# Designing a minibinder against a Berryella intestinalis sigma factor domain protein

The target is the RNA polymerase sigma factor 70 region 4 type 2 domain-containing protein from Berryella intestinalis.

Target sequence: MAGRWAAEYFEGVRRAVRDLADARALLESGGEQWRPDGGRGSGPSDPTAAAAIRLAELKAKREEWAEAASQCEAAIGEGLAVIEGVRAFFSMLYGDNGSEYADVLDMLYVDRLTVKQAARIMRCSEFTVKSRRARAIRWLDAVGKARALDLAERSVLCADRGDGGGGCGDA

Starting binder sequence: MKLTEEEKRKIAEIEKKFLELLREEFPGAPSLKEAKKFYKKKVKEYGIRLGKYAPEIRRAFRRALVKFVLELEKKAKKRR

Predicted starting complex, target first:
Amino acid sequence: MAGRWAAEYFEGVRRAVRDLADARALLESGGEQWRPDGGRGSGPSDPTAAAAIRLAELKAKREEWAEAASQCEAAIGEGLAVIEGVRAFFSMLYGDNGSEYADVLDMLYVDRLTVKQAARIMRCSEFTVKSRRARAIRWLDAVGKARALDLAERSVLCADRGDGGGGCGDA
Amino acid sequence: MKLTEEEKRKIAEIEKKFLELLREEFPGAPSLKEAKKFYKKKVKEYGIRLGKYAPEIRRAFRRALVKFVLELEKKAKKRR
Repeated sequence: MAGRWAAEYFEGVRRAVRDLADARALLESGGEQWRPDGGRGSGPSDPTAAAAIRLAELKAKREEWAEAASQCEAAIGEGLAVIEGVRAFFSMLYGDNGSEYADVLDMLYVDRLTVKQAARIMRCSEFTVKSRRARAIRWLDAVGKARALDLAERSVLCADRGDGGGGCGDA
Repeated sequence: MKLTEEEKRKIAEIEKKFLELLREEFPGAPSLKEAKKFYKKKVKEYGIRLGKYAPEIRRAFRRALVKFVLELEKKAKKRR
């Protein structure tokens, strides 16, 4: 499936990372703020019915946040697998140095660092960061998401078996 | 990749330990190459078997490294 899809896809991953952090903060804040606490002042003159309504509303809100978090986790999980496909491919080309093509995607889209910050950590120019990103994106555009995910899965299976010998060679 | 809640907890503990090790070893920010050599040394030293978790453990180290470097940068700016 040719076409320019990967850049927008990873912008979506970056948004999912931000949205997940937001959803988790809401779930942790909401959970800590609300407790079934008889001393906390449950409300004025309608304690049983009002408390039941407030509990039902809180549960519905938490279910919304949990669903949003779940959707973000799924999107991020797929993005991480696509990045492992990039790592597998570029490591086949360049050995250990090929991993830097995946590291750039991790830093920019999962850690949400700026190009300047990534360049500083990698001790390379901003141009090099942009170039590695661009080349990874071009490869993904050319091979498609399905091929990247398949390569990622095969790479994990070879690592799981302990010997990276001939088993991955036919891919 | 889907991880169980227990696996997520173990990965978080490993990340925390990597951050502690980075703080002990490096007075300033290491380069990525220096950090990768350190990672390989510590994996070998502690006999860590990566197996199918190799990508997740590498990411845990990378997240610890990023956190460490950003903490150092924040401290440097604050002292000015």

All structures and binding effects described here are computed predictions, and none has been measured.

## Leu32 to Met, Lys52 to Asp and Glu73 to Phe

The starting binder is our first template, meaning the best design so far. Its Leu32 rests on target Met122 and shares a backbone hydrogen bond with Ile121. Binder Lys52 lies against target Asp160, and binder Glu73 forms a salt bridge with target Arg120.

The mutant scores far below the template, and no reliable binding mode emerges. Placing an acid beside Asp160 and removing the partner of Arg120 could both hurt, but the swaps cannot be judged separately.

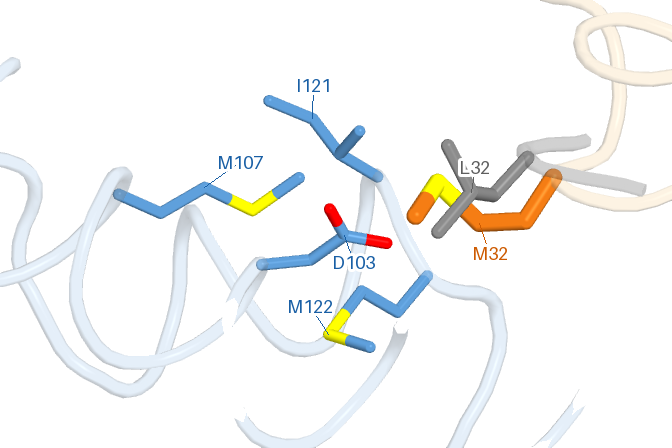
Leu32 to Met, overlaid on the template's pose near target Met107, Ile121 and Met122, with the old side chain gray, the new one orange and target residues blue. These views use one predicted model apiece and draw its polar contacts as dashes; some don't hold up in repeat predictions, and the text doesn't count them.

## Leu50 to Pro

Leu50 sits in the binder loop before helix 3 and has no lasting contact with the target.

Predicted affinity is essentially unchanged, so the template stays. Proline finds no partner either, although binder Glu73 stops packing against target Arg120. At this stage, the leucine seems to contribute little.

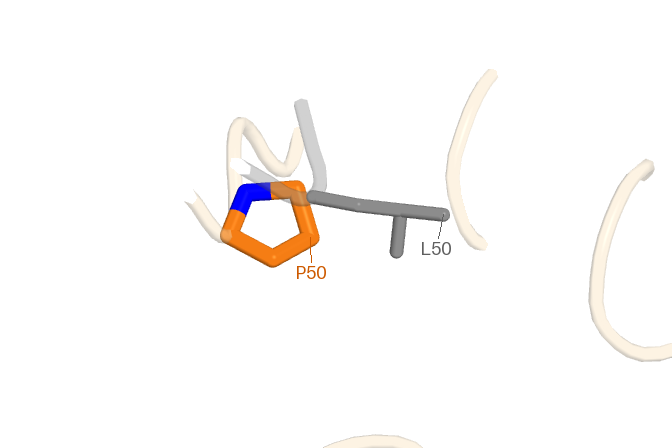
Leu50 to Pro, with no target residue near enough to draw.

## Arg62 to Leu

Arg62, on binder helix 3, lies against target Asp106 and forms salt bridges with Asp106 and Asp111.

The predicted effect is strongly negative, and the mutant has no dependable placement on the target. Leucine is shorter and uncharged, so it probably leaves this acidic patch without a partner.

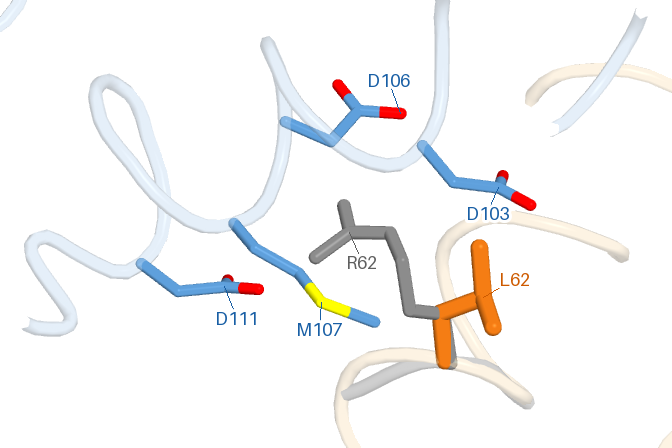
Arg62 to Leu, overlaid on the template's pose beside target Asp103, Asp106 and Asp111.

## Arg58 to His

Arg58 lies one turn earlier on binder helix 3 and makes no steady contact with the target.

This swap is expected to reduce affinity and is dropped. The histidine only grazes target Arg87 and Asp103, while binder Arg59 loses its hydrogen bond to the backbone of target Leu80 and its packing on Glu84. The cost may come from disturbing that neighbor.

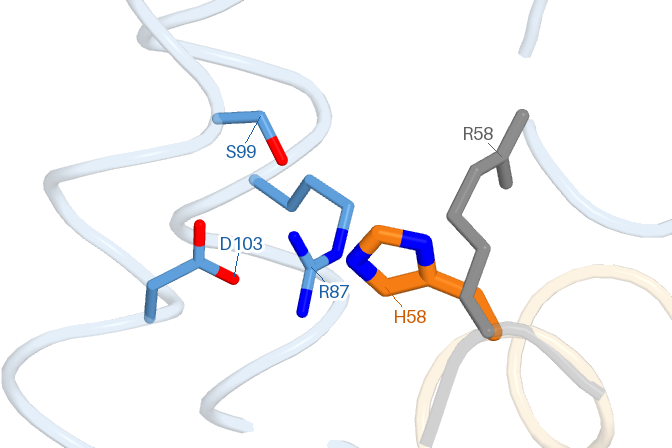
Arg58 to His, near target Arg87, Ser99 and Asp103.

## Val66 to Phe

Val66, further along binder helix 3, nestles against target Leu113.

The mutant falls far below the template in predicted affinity, with no convincing complex. Both side chains are hydrophobic, so the likely problem is fitting an aromatic ring into the space.

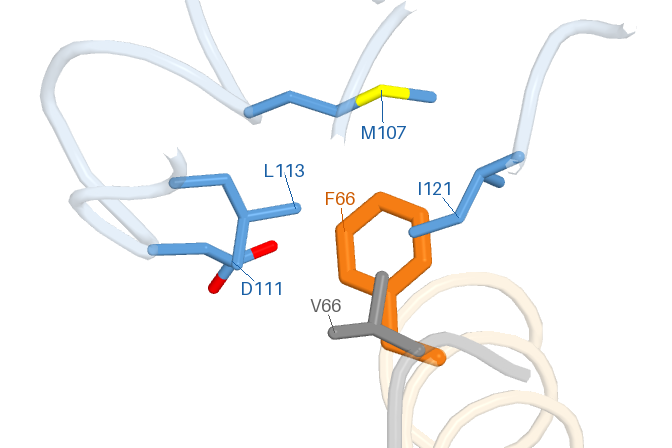
Val66 to Phe, beside target Met107, Leu113 and Ile121.

## Leu65 to Ile

Leu65 of binder helix 3 makes only glancing contact with target Ile121.

Here the predicted effect is negative. Isoleucine keeps the light touch, but the salt bridge between binder Lys36 and target Asp103 disappears. Branching close to the backbone might alter how the binder's helices pack, though the local contacts do not explain the loss.

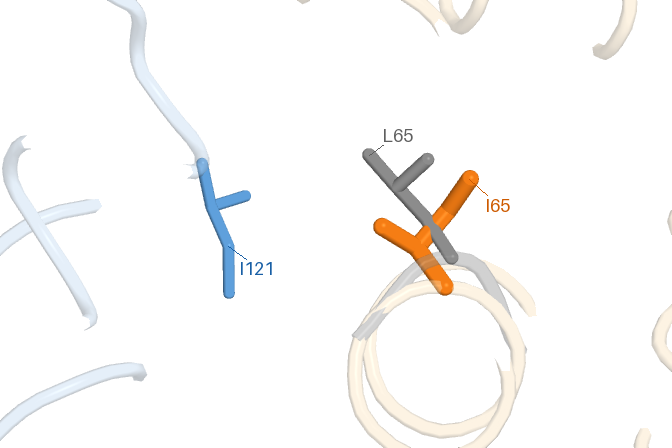
Leu65 to Ile, next to target Ile121.

## Ala54 to Leu, Arg58 to His and Arg59 to His

All three positions are on binder helix 3. Ala54 and Arg58 have no regular partners. Arg59 packs against target Leu80 and Glu84, hydrogen bonds to the Leu80 backbone and forms a salt bridge with Glu84.

Together, the swaps are expected to enhance affinity, and this mutant becomes the template. The binder shifts on the target. Leu54 reaches target Ser155 and Val156, and His58 hydrogen bonds to target Glu84 and Arg87. His59 settles against target Leu80, Asp106 and Val110, with a hydrogen bond to Asp106. Elsewhere, binder Lys8, Leu32 and Lys36 gain contacts with target Glu73, Glu100 and Ser99, respectively, while binder Lys52 stops packing on target Asp160.

Recall that His58 alone was unfavorable. It may need the shifted pose to find its partners, and the credit belongs to the three swaps as a set.

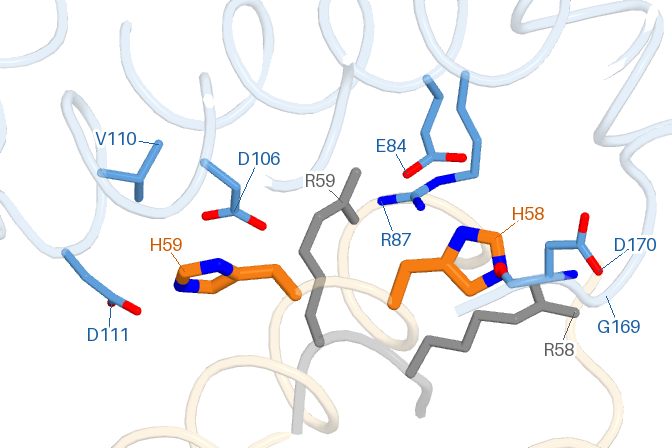
Arg58 to His and Arg59 to His, among target Glu84, Arg87, Asp106 and Val110.

## His58 to Met, Arg62 to Phe and Val69 to Phe

In the new template, His58 hydrogen bonds to target Glu84 and Arg87. Arg62 lies across target Asp103, Asp106 and Met107, pairing with Asp106 and Asp111. Binder Val69 touches target Ile121.

The mutant scores far below the template and finds no trustworthy pose. It trades two polar side chains for hydrophobic ones and adds bulk at position 69, any of which could be responsible.

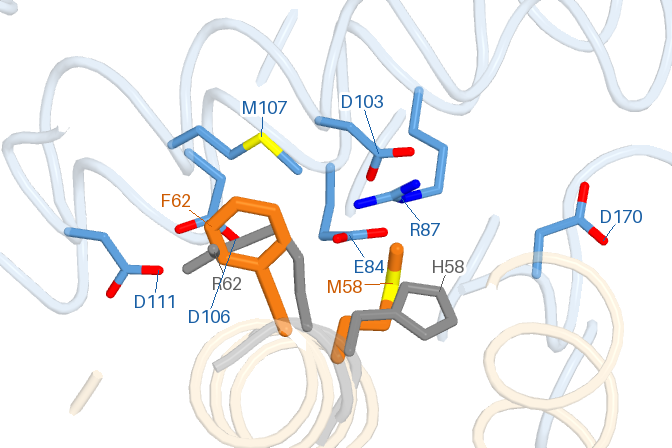
His58 to Met and Arg62 to Phe, overlaid on the template's pose near target Glu84, Arg87, Asp106 and Asp111.

## Leu32 to Ile, Leu54 to Phe and Pro55 to Val

Leu32, on binder helix 2, contacts target Glu100 and Met122. At the start of helix 3, Leu54 meets target Ser155 and Val156, and Pro55 sits against target Leu80, Ala81 and Glu84.

A large drop in affinity is predicted, and the binder's placement becomes uncertain. All three replacements are nonpolar, which suggests that shape matters, or that the helix benefits from proline near its start.

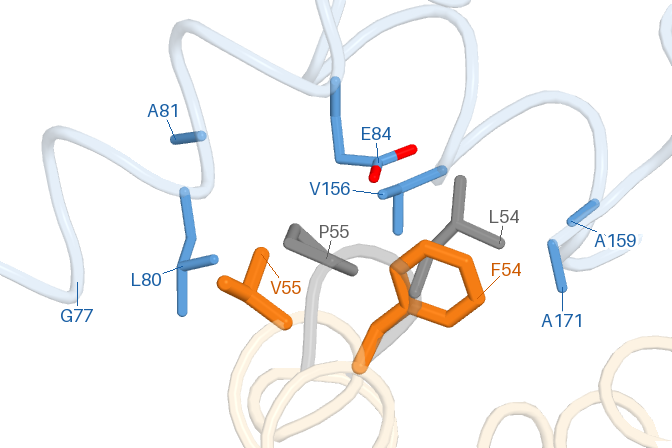
Leu54 to Phe and Pro55 to Val, near target Leu80, Ala81, Glu84 and Val156.

## Leu50 to Arg

In the current pose, binder Leu50 leans on target Ala159.

The predicted effect is strongly positive, and Arg50 is carried forward in the new template. It forms salt bridges with target Asp160 and Asp170, and both it and binder Gly51 make backbone hydrogen bonds to Asp160. Binder Lys2 gains a hydrogen bond to target Ser70, and Leu54 takes over from His58 in packing against target Glu84.

A long, positive side chain probably anchors this loop to acids that leucine cannot pair with. Proline could not pair with them either, which fits its neutral result in the earlier template.

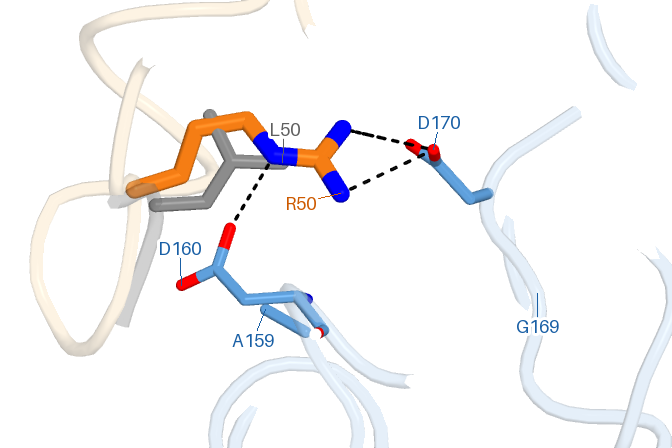
Leu50 to Arg, beside target Ala159, Asp160 and Asp170.

## Arg62 to Leu, with Arg50 in place

Binder Arg62 now packs against target Asp103, Asp106 and Met107, without steady salt bridges.

The swap is again expected to reduce affinity sharply, leaving no well-defined complex. Even without fixed ion pairs, arginine's reach and charge appear to suit this acidic surface.

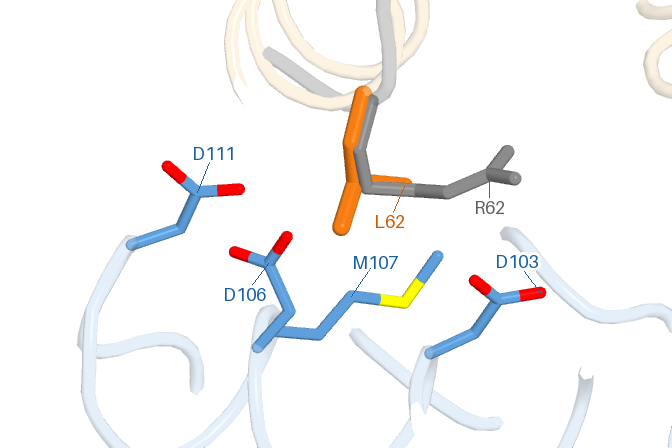
Arg62 to Leu, overlaid on the template's pose near target Asp103, Asp106, Met107 and Asp111.

## Pro30 to Asp, Arg62 to Asn and Leu70 to Asp

Binder Pro30, in a loop, brushes target Arg123, and Leu70, on helix 3, brushes target Arg120. Arg62 covers target Asp103, Asp106 and Met107.

This mutant scores far below the template, with no credible docking. Acids near target arginines look reasonable, but losing Arg62 could outweigh any benefit. Asparagine is polar, yet short and neutral.

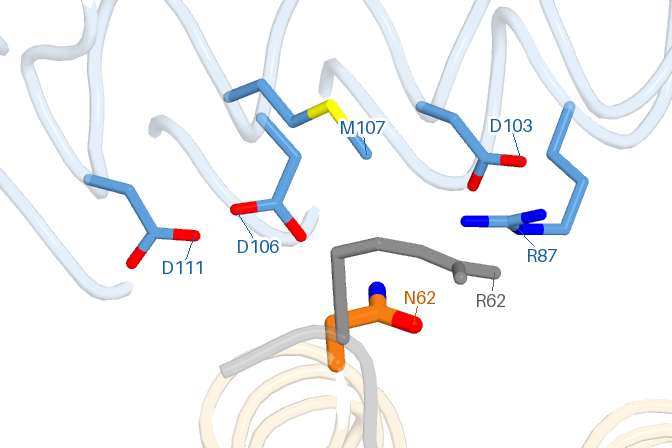
Arg62 to Asn, overlaid on the template's pose near target Asp103, Asp106 and Asp111.

## Lys44 to Met, Arg50 to Glu and Val69 to Lys

Lys44 of binder helix 2 has no steady target partner. Arg50 pairs with target Asp160 and Asp170, and Val69 rests on target Ile121.

The predicted effect is severely negative, and no reliable pose remains. Glu50 would face two like charges, and Lys69 would bring a charge to a hydrophobic contact. Either is a plausible cause.

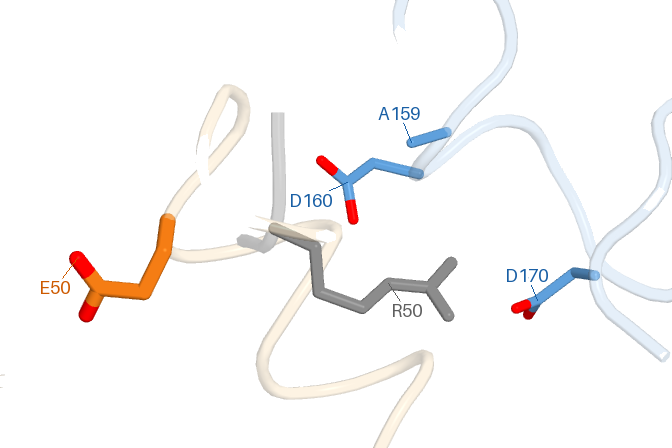
Arg50 to Glu, overlaid on the template's pose beside target Asp160 and Asp170.

## Arg49 to Glu, Lys52 to Glu and Val66 to Ile

In the binder loop, Arg49 just reaches target Asp160, and Lys52 just reaches target Val156. On helix 3, Val66 packs against target Leu113 and Ile121.

Affinity is expected to fall steeply, and the mutant lacks a settled binding mode. Two charge reversals near target Asp160 and Asp170 could cause repulsion, even though the original contacts are light.

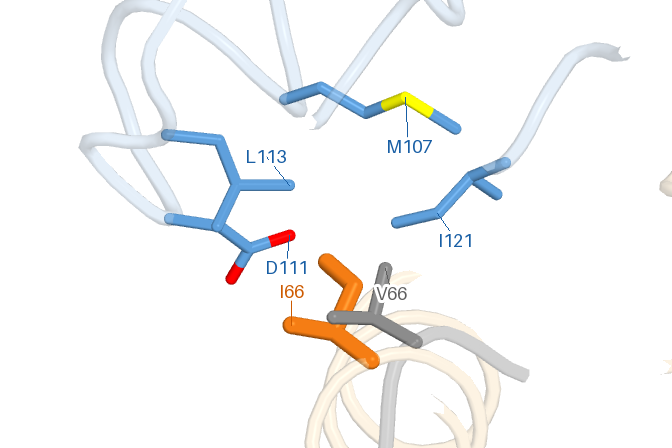
Val66 to Ile, near target Met107, Leu113 and Ile121.

## Leu70 to Tyr

Binder Leu70 only skims target Arg120.

The mutant scores far below the template and cannot be placed with confidence. So faint a contact does not explain the result. The larger ring may crowd the interface or disturb the binder's own packing.

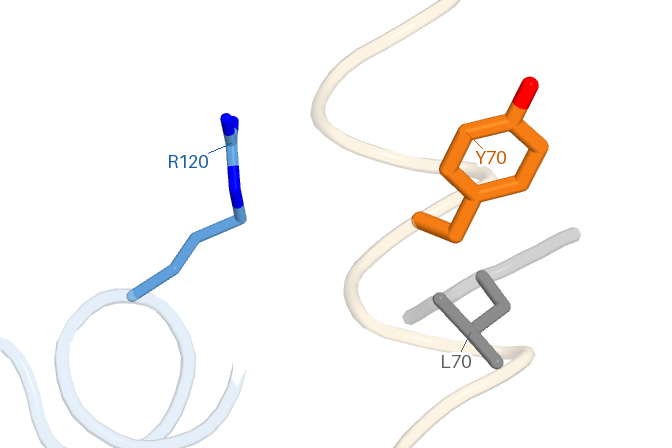
Leu70 to Tyr, next to target Arg120.

## Leu54 to Val, His59 to Tyr and Leu70 to Val

Binder Leu54 spans target Glu84, Ser155, Val156 and Ala159. His59 packs on target Leu80, Asp106 and Val110 and hydrogen bonds to Asp106, while Leu70 lightly touches target Arg120.

The predicted effect is strongly negative, although a pose is retained. Val54 reaches only Val156, Tyr59 keeps Leu80 and Val110 but loses Asp106, and Val70 has no steady partner. On helix 2, binder Leu32 trades target Glu100 for Met107, and binder Lys36 trades target Asp96 for Asp103. Thinner packing and the missing His59 hydrogen bond may share the blame.

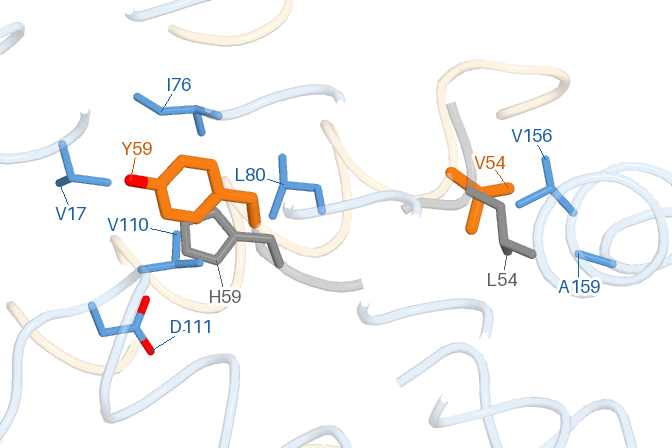
Leu54 to Val and His59 to Tyr, near target Leu80, Val110, Val156 and Ala159.

## Val66 to Ile

Binder Val66 sits against target Leu113 and Ile121.

The mutant scores level with the template, so valine stays. Isoleucine keeps both contacts and adds target Asp111, but binder Arg63 loses its salt bridge to Asp111 and binder Val69 loses its contact with Ile121. The site seems to accept one extra carbon. This also points to the two glutamates as the likely trouble in the earlier mutant containing Ile66.

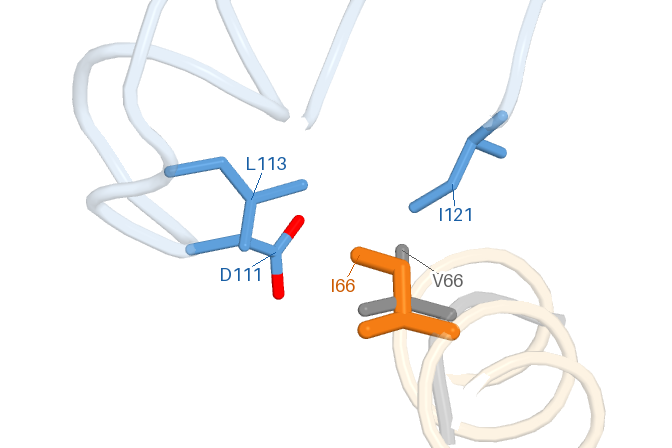
Val66 to Ile, beside target Asp111, Leu113 and Ile121.

## Ser31 to Asn, Arg50 to Pro and Arg62 to Leu

Ser31, in a binder loop, contacts target Arg123. Arg50 holds target Asp160 and Asp170, and Arg62 lies over target Asp103, Asp106 and Met107.

These swaps are expected to reduce affinity greatly, and no convincing complex forms. Leu62 alone does as much in this template, so we learn little about the other two, though proline would also forfeit the Arg50 salt bridges.

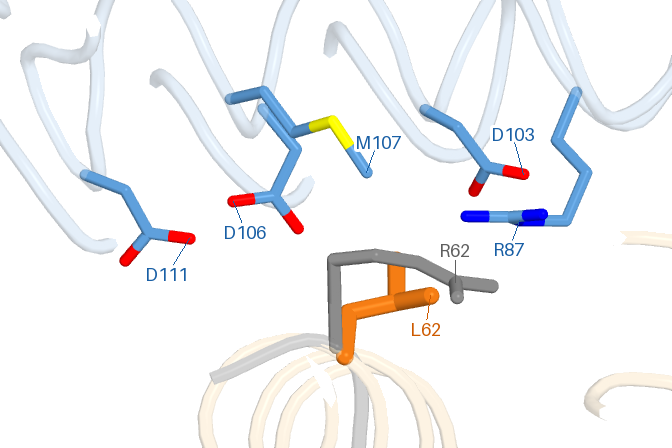
Arg62 to Leu, overlaid on the template's pose among target Asp103, Asp106, Met107 and Asp111.

## The final design

The best design carries Leu50 to Arg, Ala54 to Leu, Arg58 to His and Arg59 to His. It scores far above the starting binder, and its interface is predicted with confidence.

Final binder sequence: MKLTEEEKRKIAEIEKKFLELLREEFPGAPSLKEAKKFYKKKVKEYGIRRGKYLPEIHHAFRRALVKFVLELEKKAKKRR

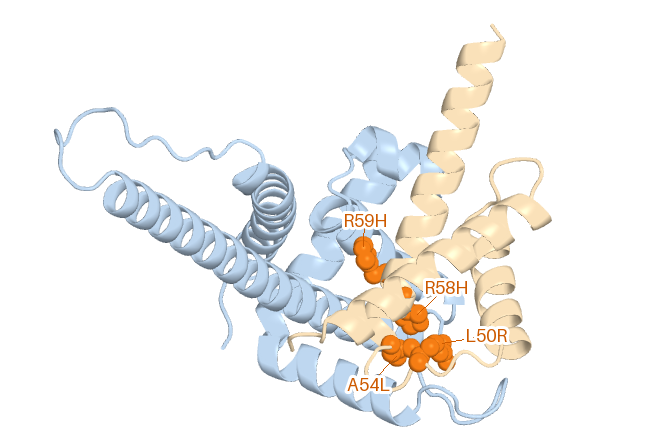
The whole final complex, with the target pale blue, the binder pale orange and the side chains that differ from the start as orange spheres.

## What this target wants from a binder

The predictions favor long, positive side chains at two acidic patches. Binder Arg50 pairs with target Asp160 and Asp170. Binder Arg62 covers target Asp103, Asp106 and Met107, with Arg63 alongside pairing with Asp111. Single swaps support both Arg50 and Arg62.

Binder helix 3 carries much of the interface. Its start favors Leu54 and Pro55 for packing around target Leu80, Glu84 and Val156, with His58 and His59 hydrogen bonding to target Glu84, Arg87 and Asp106. The evidence for these comes from combined swaps. Further along, the predictions favor compact hydrophobic residues against target Leu113 and Ile121: valine or isoleucine at 66 and, less certainly, valine at 69. At the edges, binder Leu32 meets target Met122 and binder Glu73 pairs with target Arg120, though neither is tested alone.

The predictions argue against replacing Arg62 with a neutral residue, putting aromatic rings at 66 or 70, using isoleucine at 65, and introducing His58 by itself. Acids at binder positions 49, 50 and 52 also look unfavorable, although each appears only alongside other swaps.